Antibody Fv variants against the cyclin-like subunit of RNA polymerase II holoenzyme

The starting design was a 233-residue antibody Fv modelled on a largely helical face of its target, the cyclin N-terminal domain of the RNA polymerase II holoenzyme cyclin-like subunit from Debaryomyces hansenii. All structures and outcomes were computed predictions, and none was tested by experiment.

Target sequence: ESRRKLLLLEKKMIQNGFIKDYPNVEYDANTRIYLHNLLIKLGRRLNVRQIALATAEIYMSRFLIKVSLKEINVYLLVTTCLYAACKIEECPQHIRLITSEARNLWPEYIPQDVTKLAEFEFYLI

Starting design: VH: QVQLVQSGAEVKKPGASVKVSCKGSGYTFRVHNIHWVRQAPGQRLEWIGEILPFFGGAKYNQKFKGRVTLTVDISASTAYMELSSLRSEDTAVYYCARENFLSGGYEGLIWGQGTLVTVSS VL: DVVMTQSPLSLPVTPGEPASISCRSSQSLVASDGINFLNWYLQKPGQSPQLLIYGGSNRYSGVPDRFSGSGSGTDFTLKISRVEAEDVGVYYCMQDLQSHLTFGQGTKVEIK

Predicted complex (target, then binder):
Amino acid sequence: ESRRKLLLLEKKMIQNGFIKDYPNVEYDANTRIYLHNLLIKLGRRLNVRQIALATAEIYMSRFLIKVSLKEINVYLLVTTCLYAACKIEECPQHIRLITSEARNLWPEYIPQDVTKLAEFEFYLI
Amino acid sequence: QVQLVQSGAEVKKPGASVKVSCKGSGYTFRVHNIHWVRQAPGQRLEWIGEILPFFGGAKYNQKFKGRVTLTVDISASTAYMELSSLRSEDTAVYYCARENFLSGGYEGLIWGQGTLVTVSS
Amino acid sequence: DVVMTQSPLSLPVTPGEPASISCRSSQSLVASDGINFLNWYLQKPGQSPQLLIYGGSNRYSGVPDRFSGSGSGTDFTLKISRVEAEDVGVYYCMQDLQSHLTFGQGTKVEIK
């Protein structure tokens, strides 16, 4: 169901950006650098251990291989991946705390309602 | 080696627009955000907004929303700030500034040289 | 918005003497793990701001060790152990906890 919701979202967002110049390039070197920088920014604020950062980066790469969206909210993706990674690496962060720090960085992209982060986490599965 | 080089000084009349450029060199332009900040004579530094070149989109200080537009030309490694409906109080030095973000973290801002915009009737 | 307040606004100094500049923020600049998002810049006459201190207390590369930053939360201090002629200019604190950057009023340091 969560993967089906992501596929429907992808279809709807494709209307804006079928760019043949980028047909399967969802995760190039510049994209990896940018997402890495976002992850480090947030992780620094939460004093996240390096192993959790590495796990979050893996989650992001796997998601972006499977979902080719041009307009995905990458700031929410980074936040959600870090939240999930911290739980898996047994150094969990309280959802309100990680959302609060993410909102300090990216207020226009991170909803105040923390349940939106929990919903997005199901899409990462 | 990172450099931000801005366009030259401008003199404008009230009601006109100005477009200031900021060319980045010595780094991969697309992956670093650019802030715009101004300093009117005798005033504190004031944040105008931030452009996120990788995915597009800009964030604006609400004081300037509706009058300021931030854009980029990735192929030219250049950011632009356009301020419309100029007033005399918009007379200021306008700076672009890049996040000094390294693999080890954030280390403040790297500033361009500034662009004086003078608005006079 | 986070309001940044500096004191003093003007600081005449004798070369070789220490100087101290205070910065107070309207809300804590400490992130959840203790990182302080407070920077200090020097703007020399006719120049753009130059980074001196980031993270409340970290000297930027190439900054002389006579500059030091301290403090946490809402109260921060920049100290110059021995002021030199080249240190003349306006010093600003800046918070980068939030994407909407805010600056102090500036402290003009000049030789008396």

Numbering runs sequentially along each chain; antibody residues are marked heavy or light. Heavy V31, F54 and F55 gathered around target Y34, heavy F101 lay against target N37, I40 and K41, and heavy E99 formed a salt bridge with that lysine. Light CDR-L1 covered target R44, R45 and N47 and reached E101, while CDR-L3 made backbone hydrogen bonds to target R45 and N104. Each mutation was made in, and compared with, the best design so far, called the reference.

1. The first trial changed D to G at light position 33 in CDR-L1, where the aspartate had rested against target N47. With this mutation, the binder was predicted to grip the target far better, and it became the reference. The glycine backbone formed hydrogen bonds with target N47 and the backbone of R45, and light S32 gained one to target E101. Removing a carboxylate from beside the target's main chain probably let the loop settle there.

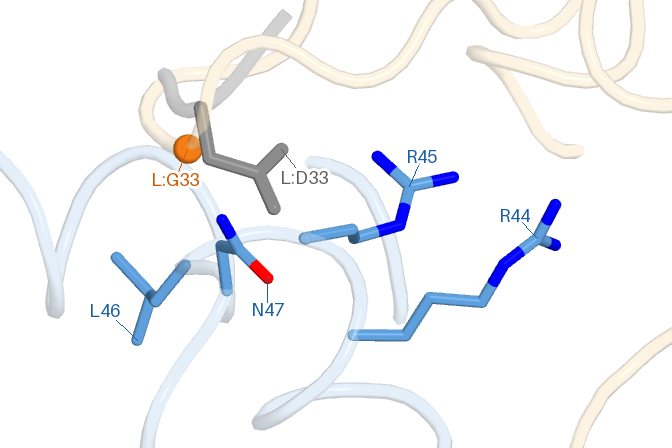
D to G at light position 33, with the old side chain in gray, the new residue in orange and target R44, R45, L46 and N47 in blue. Here and below, any dashes link polar atoms that lie close in one sampled model; the description keeps to bonds found in a majority of the models.

2. G to N at light position 33 replaced the glycine whose backbone bonded to target R45 and N47. Following this mutation, predicted binding was essentially unaltered, and the reference stood. Asparagine kept the backbone bond to target R45 and added hydrogen bonds to the main chain of R44 and L46. The site evidently had room for a side chain, suggesting that aspartate's charge had mattered more than its size.

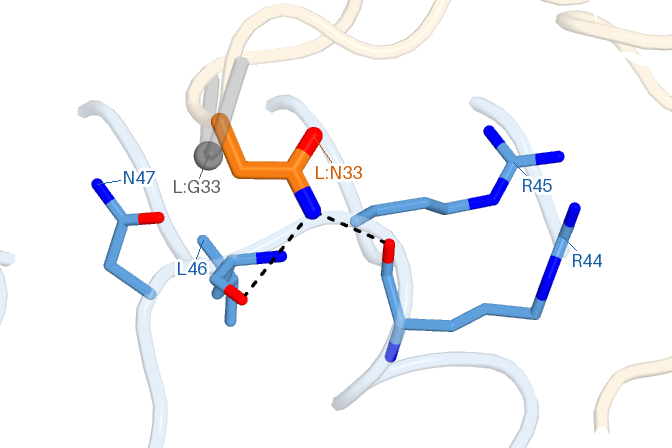
G to N at light position 33, with target R44, R45, L46 and N47.

3. N to M at heavy position 33 altered a CDR-H1 residue that had only grazed target Y34 and K41. Swapping in methionine probably left a weaker binder in the model, and it was not kept. Methionine found no stable contact, and heavy F101 lost touch with target K41, as did light F37 with target R44. A long nonpolar side chain may have suited this polar spot poorly.

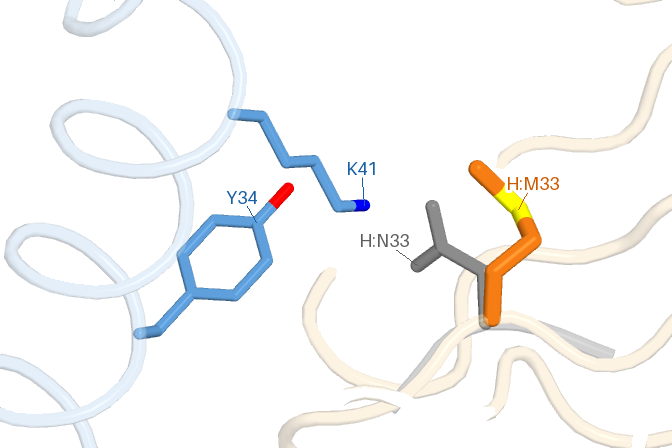
N to M at heavy position 33, with target Y34 and K41.

4. S to Q at light position 32 replaced a CDR-L1 serine hydrogen-bonded to target E101 and the backbone of R45. With glutamine, the modelled grip was probably worse, and the reference was retained. Glutamine leaned on target L46, L97 and E101, but of the serine's hydrogen bonds it kept only that from its backbone to E101. Its length may have been awkward where the loop ran close to the target.

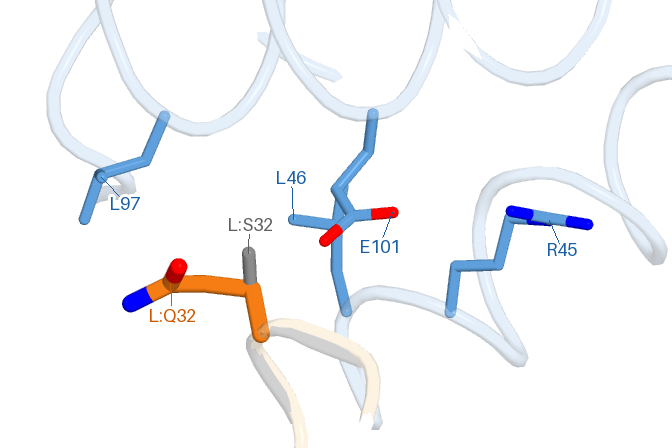
S to Q at light position 32, with target R45, L46, L97 and E101.

5. L to F at heavy position 52 enlarged a CDR-H2 residue in marginal contact with target Y34 and Y75. Following the mutation, computed binding was about the same, so leucine stayed. The ring engaged those tyrosines no more closely. Heavy T28 and R30 gained contacts, while heavy F55 exchanged target Y34 and V74 for P23, and these changes may have cancelled out.

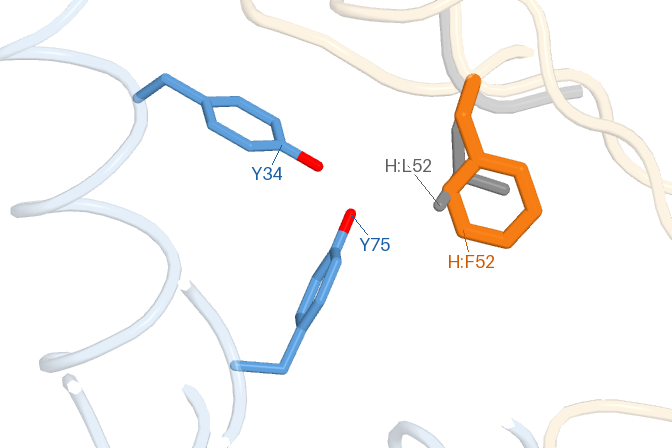
L to F at heavy position 52, with target Y34 and Y75.

6. F to E at heavy position 101 removed the CDR-H3 ring that lay across target N37, I40 and K41. Swapping in glutamate gave a weaker predicted binder, which was set aside. Glutamate formed a salt bridge with target K41 and still touched N37, but lost I40. Since heavy E99 already paired with that lysine, another carboxylate may not have repaid the cost of shedding its water.

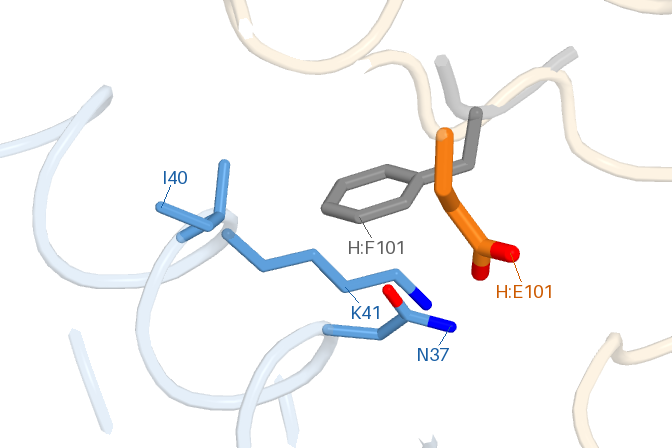
F to E at heavy position 101, with target N37, I40 and K41.

7. S to N at light position 32 again replaced the serine bonded to target R45 and E101. With asparagine, the binder was expected to grip about as well, and the reference was unchanged. Asparagine preserved those hydrogen bonds and added one to the backbone of target L97, although heavy V31 and light F37 lost some contact. This shorter amide appeared to fit without bringing a net benefit.

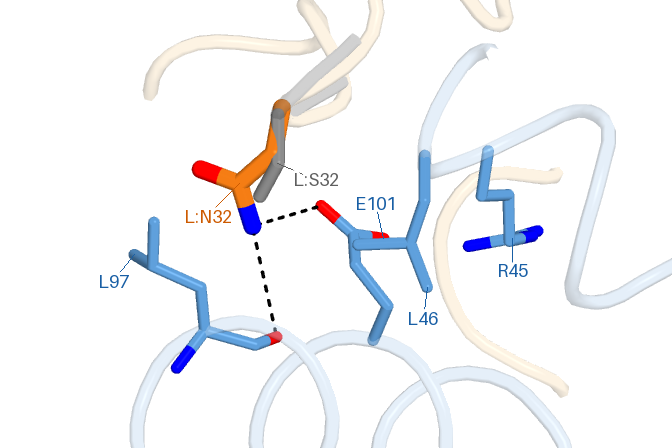
S to N at light position 32, with target R45, L46, L97 and E101.

8. Q to G at light position 98 removed a CDR-L3 side chain at a site that merely brushed target R45. Following this mutation, modelled binding was much as before, and glutamine was kept. Glycine remained just as peripheral, which suggested that the side chain had contributed little.

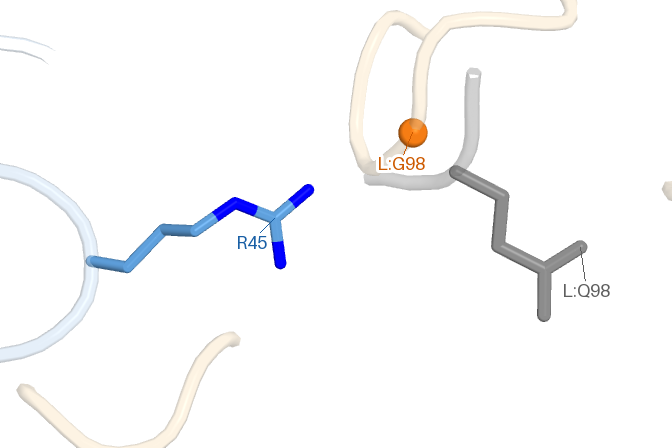
Q to G at light position 98, with target R45.

9. G to S at light position 33 added a small polar side chain where the glycine backbone bonded to target R45 and N47. The swap left a roughly equal binder by prediction, and glycine stayed. Serine retained the backbone bond to target R45, bonded to the main chain of R44, and touched L46 and N47. Glycine, asparagine and serine thus behaved alike, pointing to a preference for an uncharged residue that allowed backbone pairing.

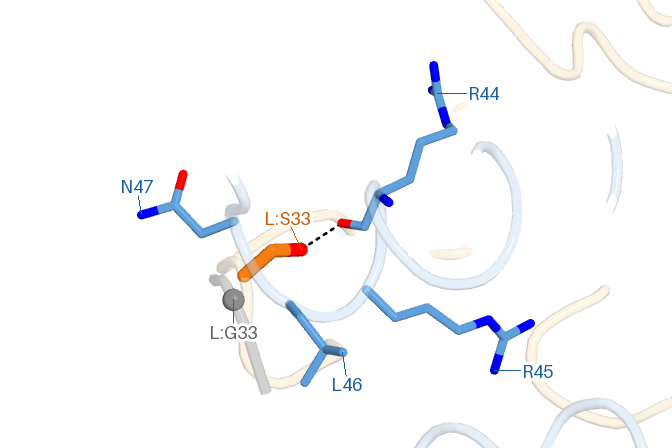
G to S at light position 33, with target R44, R45, L46 and N47.

10. F to S at heavy position 101 shortened the side chain covering target N37, I40 and K41. With serine, the predicted grip was about the same, and the reference held. Serine made no lasting contact, but heavy S103 formed a hydrogen bond to target R44 and heavy Y106 one to target N37. The rest of CDR-H3 apparently compensated, implying that glutamate's penalty had owed more to its charge than to the missing ring.

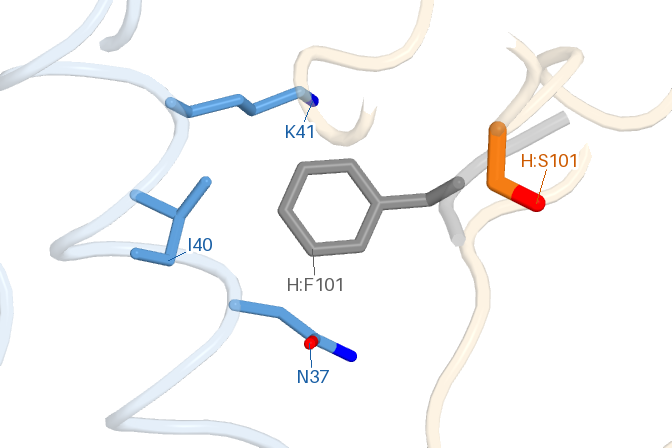
F to S at heavy position 101, with target N37, I40 and K41.

11. I to N at light position 35 replaced a CDR-L1 isoleucine resting on target R44. Following this mutation, predicted binding was enhanced, and the variant became the reference. Asparagine hydrogen-bonded to the backbone of target R44 and lay against N47. An amide probably suited this polar stretch better than a hydrocarbon, which could offer the main chain no hydrogen bond.

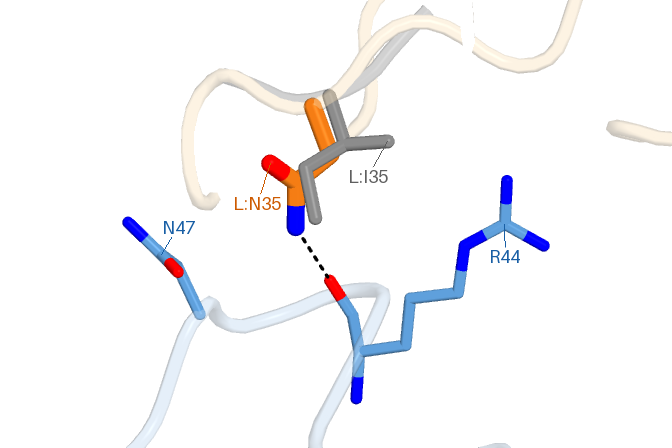
I to N at light position 35, with target R44 and N47.

12. L to P at heavy position 52 changed the CDR-H2 leucine that skimmed target Y34 and Y75. Swapping in proline produced a stronger predicted binder, which was carried forward as the reference. The proline backbone accepted a hydrogen bond from target K20. Heavy R30 gained a hydrogen bond to target T31 and heavy N33 one to target Y34, while heavy F54 left both those residues. Proline restricts the backbone and may have favored a loop shape that reseated the neighboring contacts.

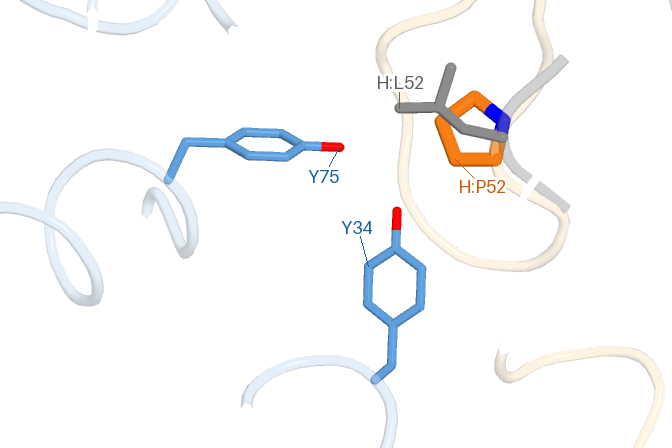
L to P at heavy position 52, with target Y34 and Y75.

13. F to E at light position 37 replaced a CDR-L1 ring lying against target R44 and R45. With glutamate, the binder was predicted to grip worse, and phenylalanine was retained. Glutamate formed salt bridges with both arginines, but the bridge from heavy E50 to target K41 disappeared, as did backbone bonds from heavy G56 and G57 to target Y75 and Y109. A flat ring against the arginines may have positioned the Fv better than charge pairing did.

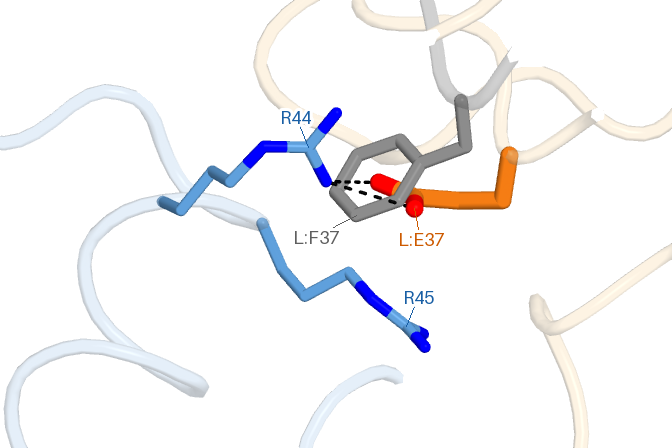
F to E at light position 37, with target R44 and R45.

14. I to D at heavy position 51 altered a CDR-H2 residue that scarcely reached target K20. Following the mutation, computed binding was effectively unaltered, and the reference remained. Aspartate formed a salt bridge with that lysine, and heavy G56 gained a backbone bond to target G17. These gains may only have balanced the cost of desolvating the charges.

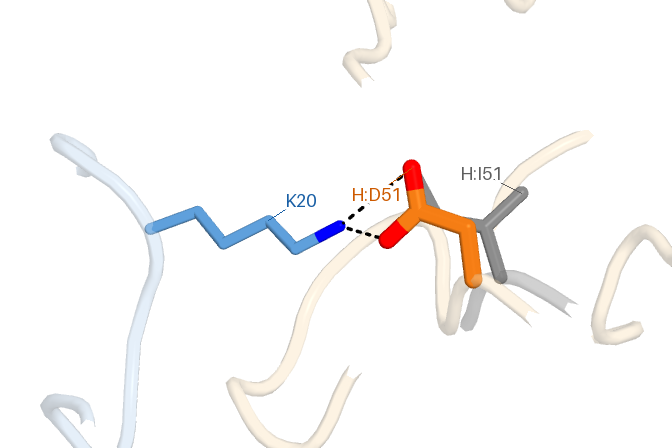
I to D at heavy position 51, with target K20.

15. N to D at heavy position 33 replaced an asparagine that by now touched and hydrogen-bonded to target Y34. Swapping in aspartate left a weaker binder in the model, and it was not adopted. Aspartate kept the hydrogen bond and paired with target K41, but heavy E50 lost its own bridge to that lysine, and heavy R30 and G56 lost hydrogen bonds. The added acid probably competed for a charge that was already satisfied.

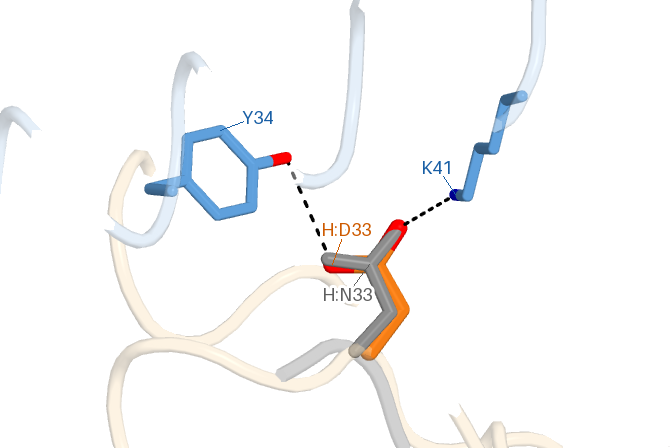
N to D at heavy position 33, with target Y34 and K41.

16. A to R at light position 31 lengthened a CDR-L1 side chain that sat against target R45. With arginine, the computed grip was worse, so alanine stayed. Arginine formed a salt bridge with target E101 but brought its positive charge close to R45. The Fv shifted, and heavy R30 and N33 lost their hydrogen bonds to target T31 and Y34. Repulsion, bulk or both were the likely cause.

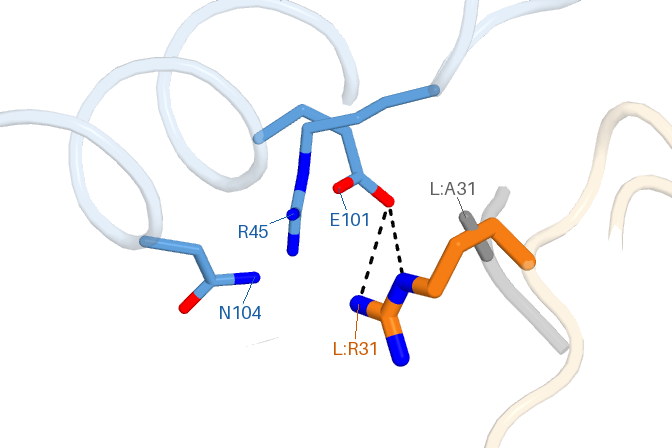
A to R at light position 31, with target R45, E101 and N104.

17. S to I at light position 32 replaced the serine that touched target L97 and hydrogen-bonded to E101. Following this mutation, predicted binding was about unchanged, and the reference was kept. Isoleucine contacted both residues and preserved the backbone bond to target E101, losing the side-chain bond. That bond appeared dispensable, or was offset by nonpolar contact with target L97.

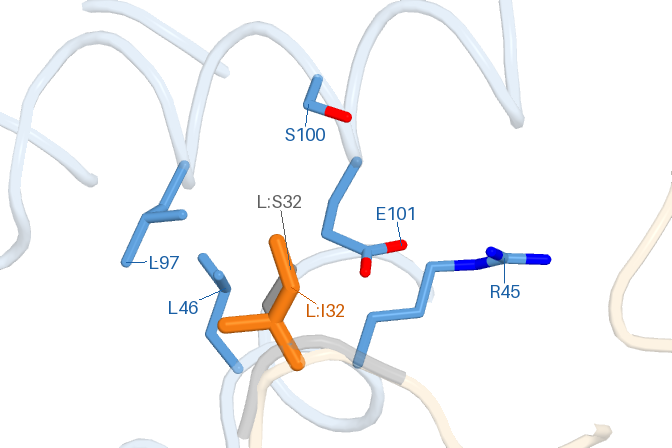
S to I at light position 32, with target R45, L46, L97, S100 and E101.

The best design overall was that of trial 12, which combined D to G at light position 33, I to N at light position 35 and L to P at heavy position 52. It was predicted to bind far better than the starting design, and its interface was modelled with confidence.

Final design: VH: QVQLVQSGAEVKKPGASVKVSCKGSGYTFRVHNIHWVRQAPGQRLEWIGEIPPFFGGAKYNQKFKGRVTLTVDISASTAYMELSSLRSEDTAVYYCARENFLSGGYEGLIWGQGTLVTVSS VL: DVVMTQSPLSLPVTPGEPASISCRSSQSLVASGGNNFLNWYLQKPGQSPQLLIYGGSNRYSGVPDRFSGSGSGTDFTLKISRVEAEDVGVYYCMQDLQSHLTFGQGTKVEIK

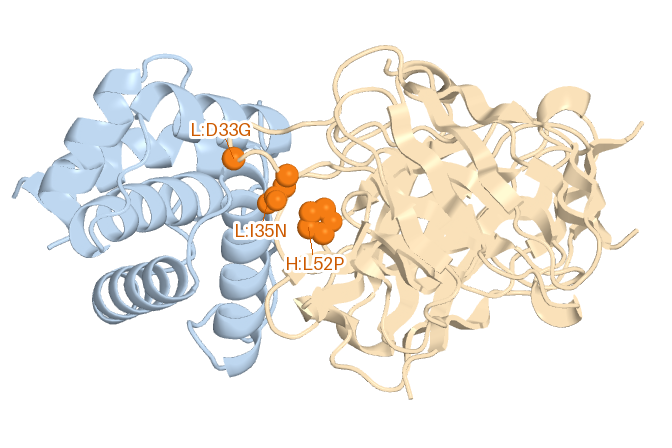
The final complex, with the target in pale blue, the binder in pale orange and the side chains that differ from the start as orange spheres.

Along target R44 to N47, the predictions favored a light CDR-L1 that met the main chain with uncharged residues: glycine, serine or asparagine at light position 33, and asparagine at light position 35. Against the target arginines, they preferred small light A31 to arginine and aromatic light F37 to glutamate. Light position 32, facing target L97 and E101, accepted serine, asparagine or isoleucine, whereas glutamine was probably worse.

On the heavy side, the predictions favored proline at position 52 and neutral, polar asparagine at position 33 beside target Y34. In that arrangement, heavy F55 lay among target I19, T31, Y34, L69 and V74, heavy F54 met target Y22 and V25, and heavy E50 and E99 paired with target K41, although none of these binder residues was varied. Heavy position 101 tolerated phenylalanine or serine. The main things to avoid were aspartate at light position 33 and added charge near target K41, R44 and R45. Every mutation that introduced a charged residue formed a salt bridge, yet none improved predicted binding; the improvements all came with new hydrogen bonds involving backbone atoms.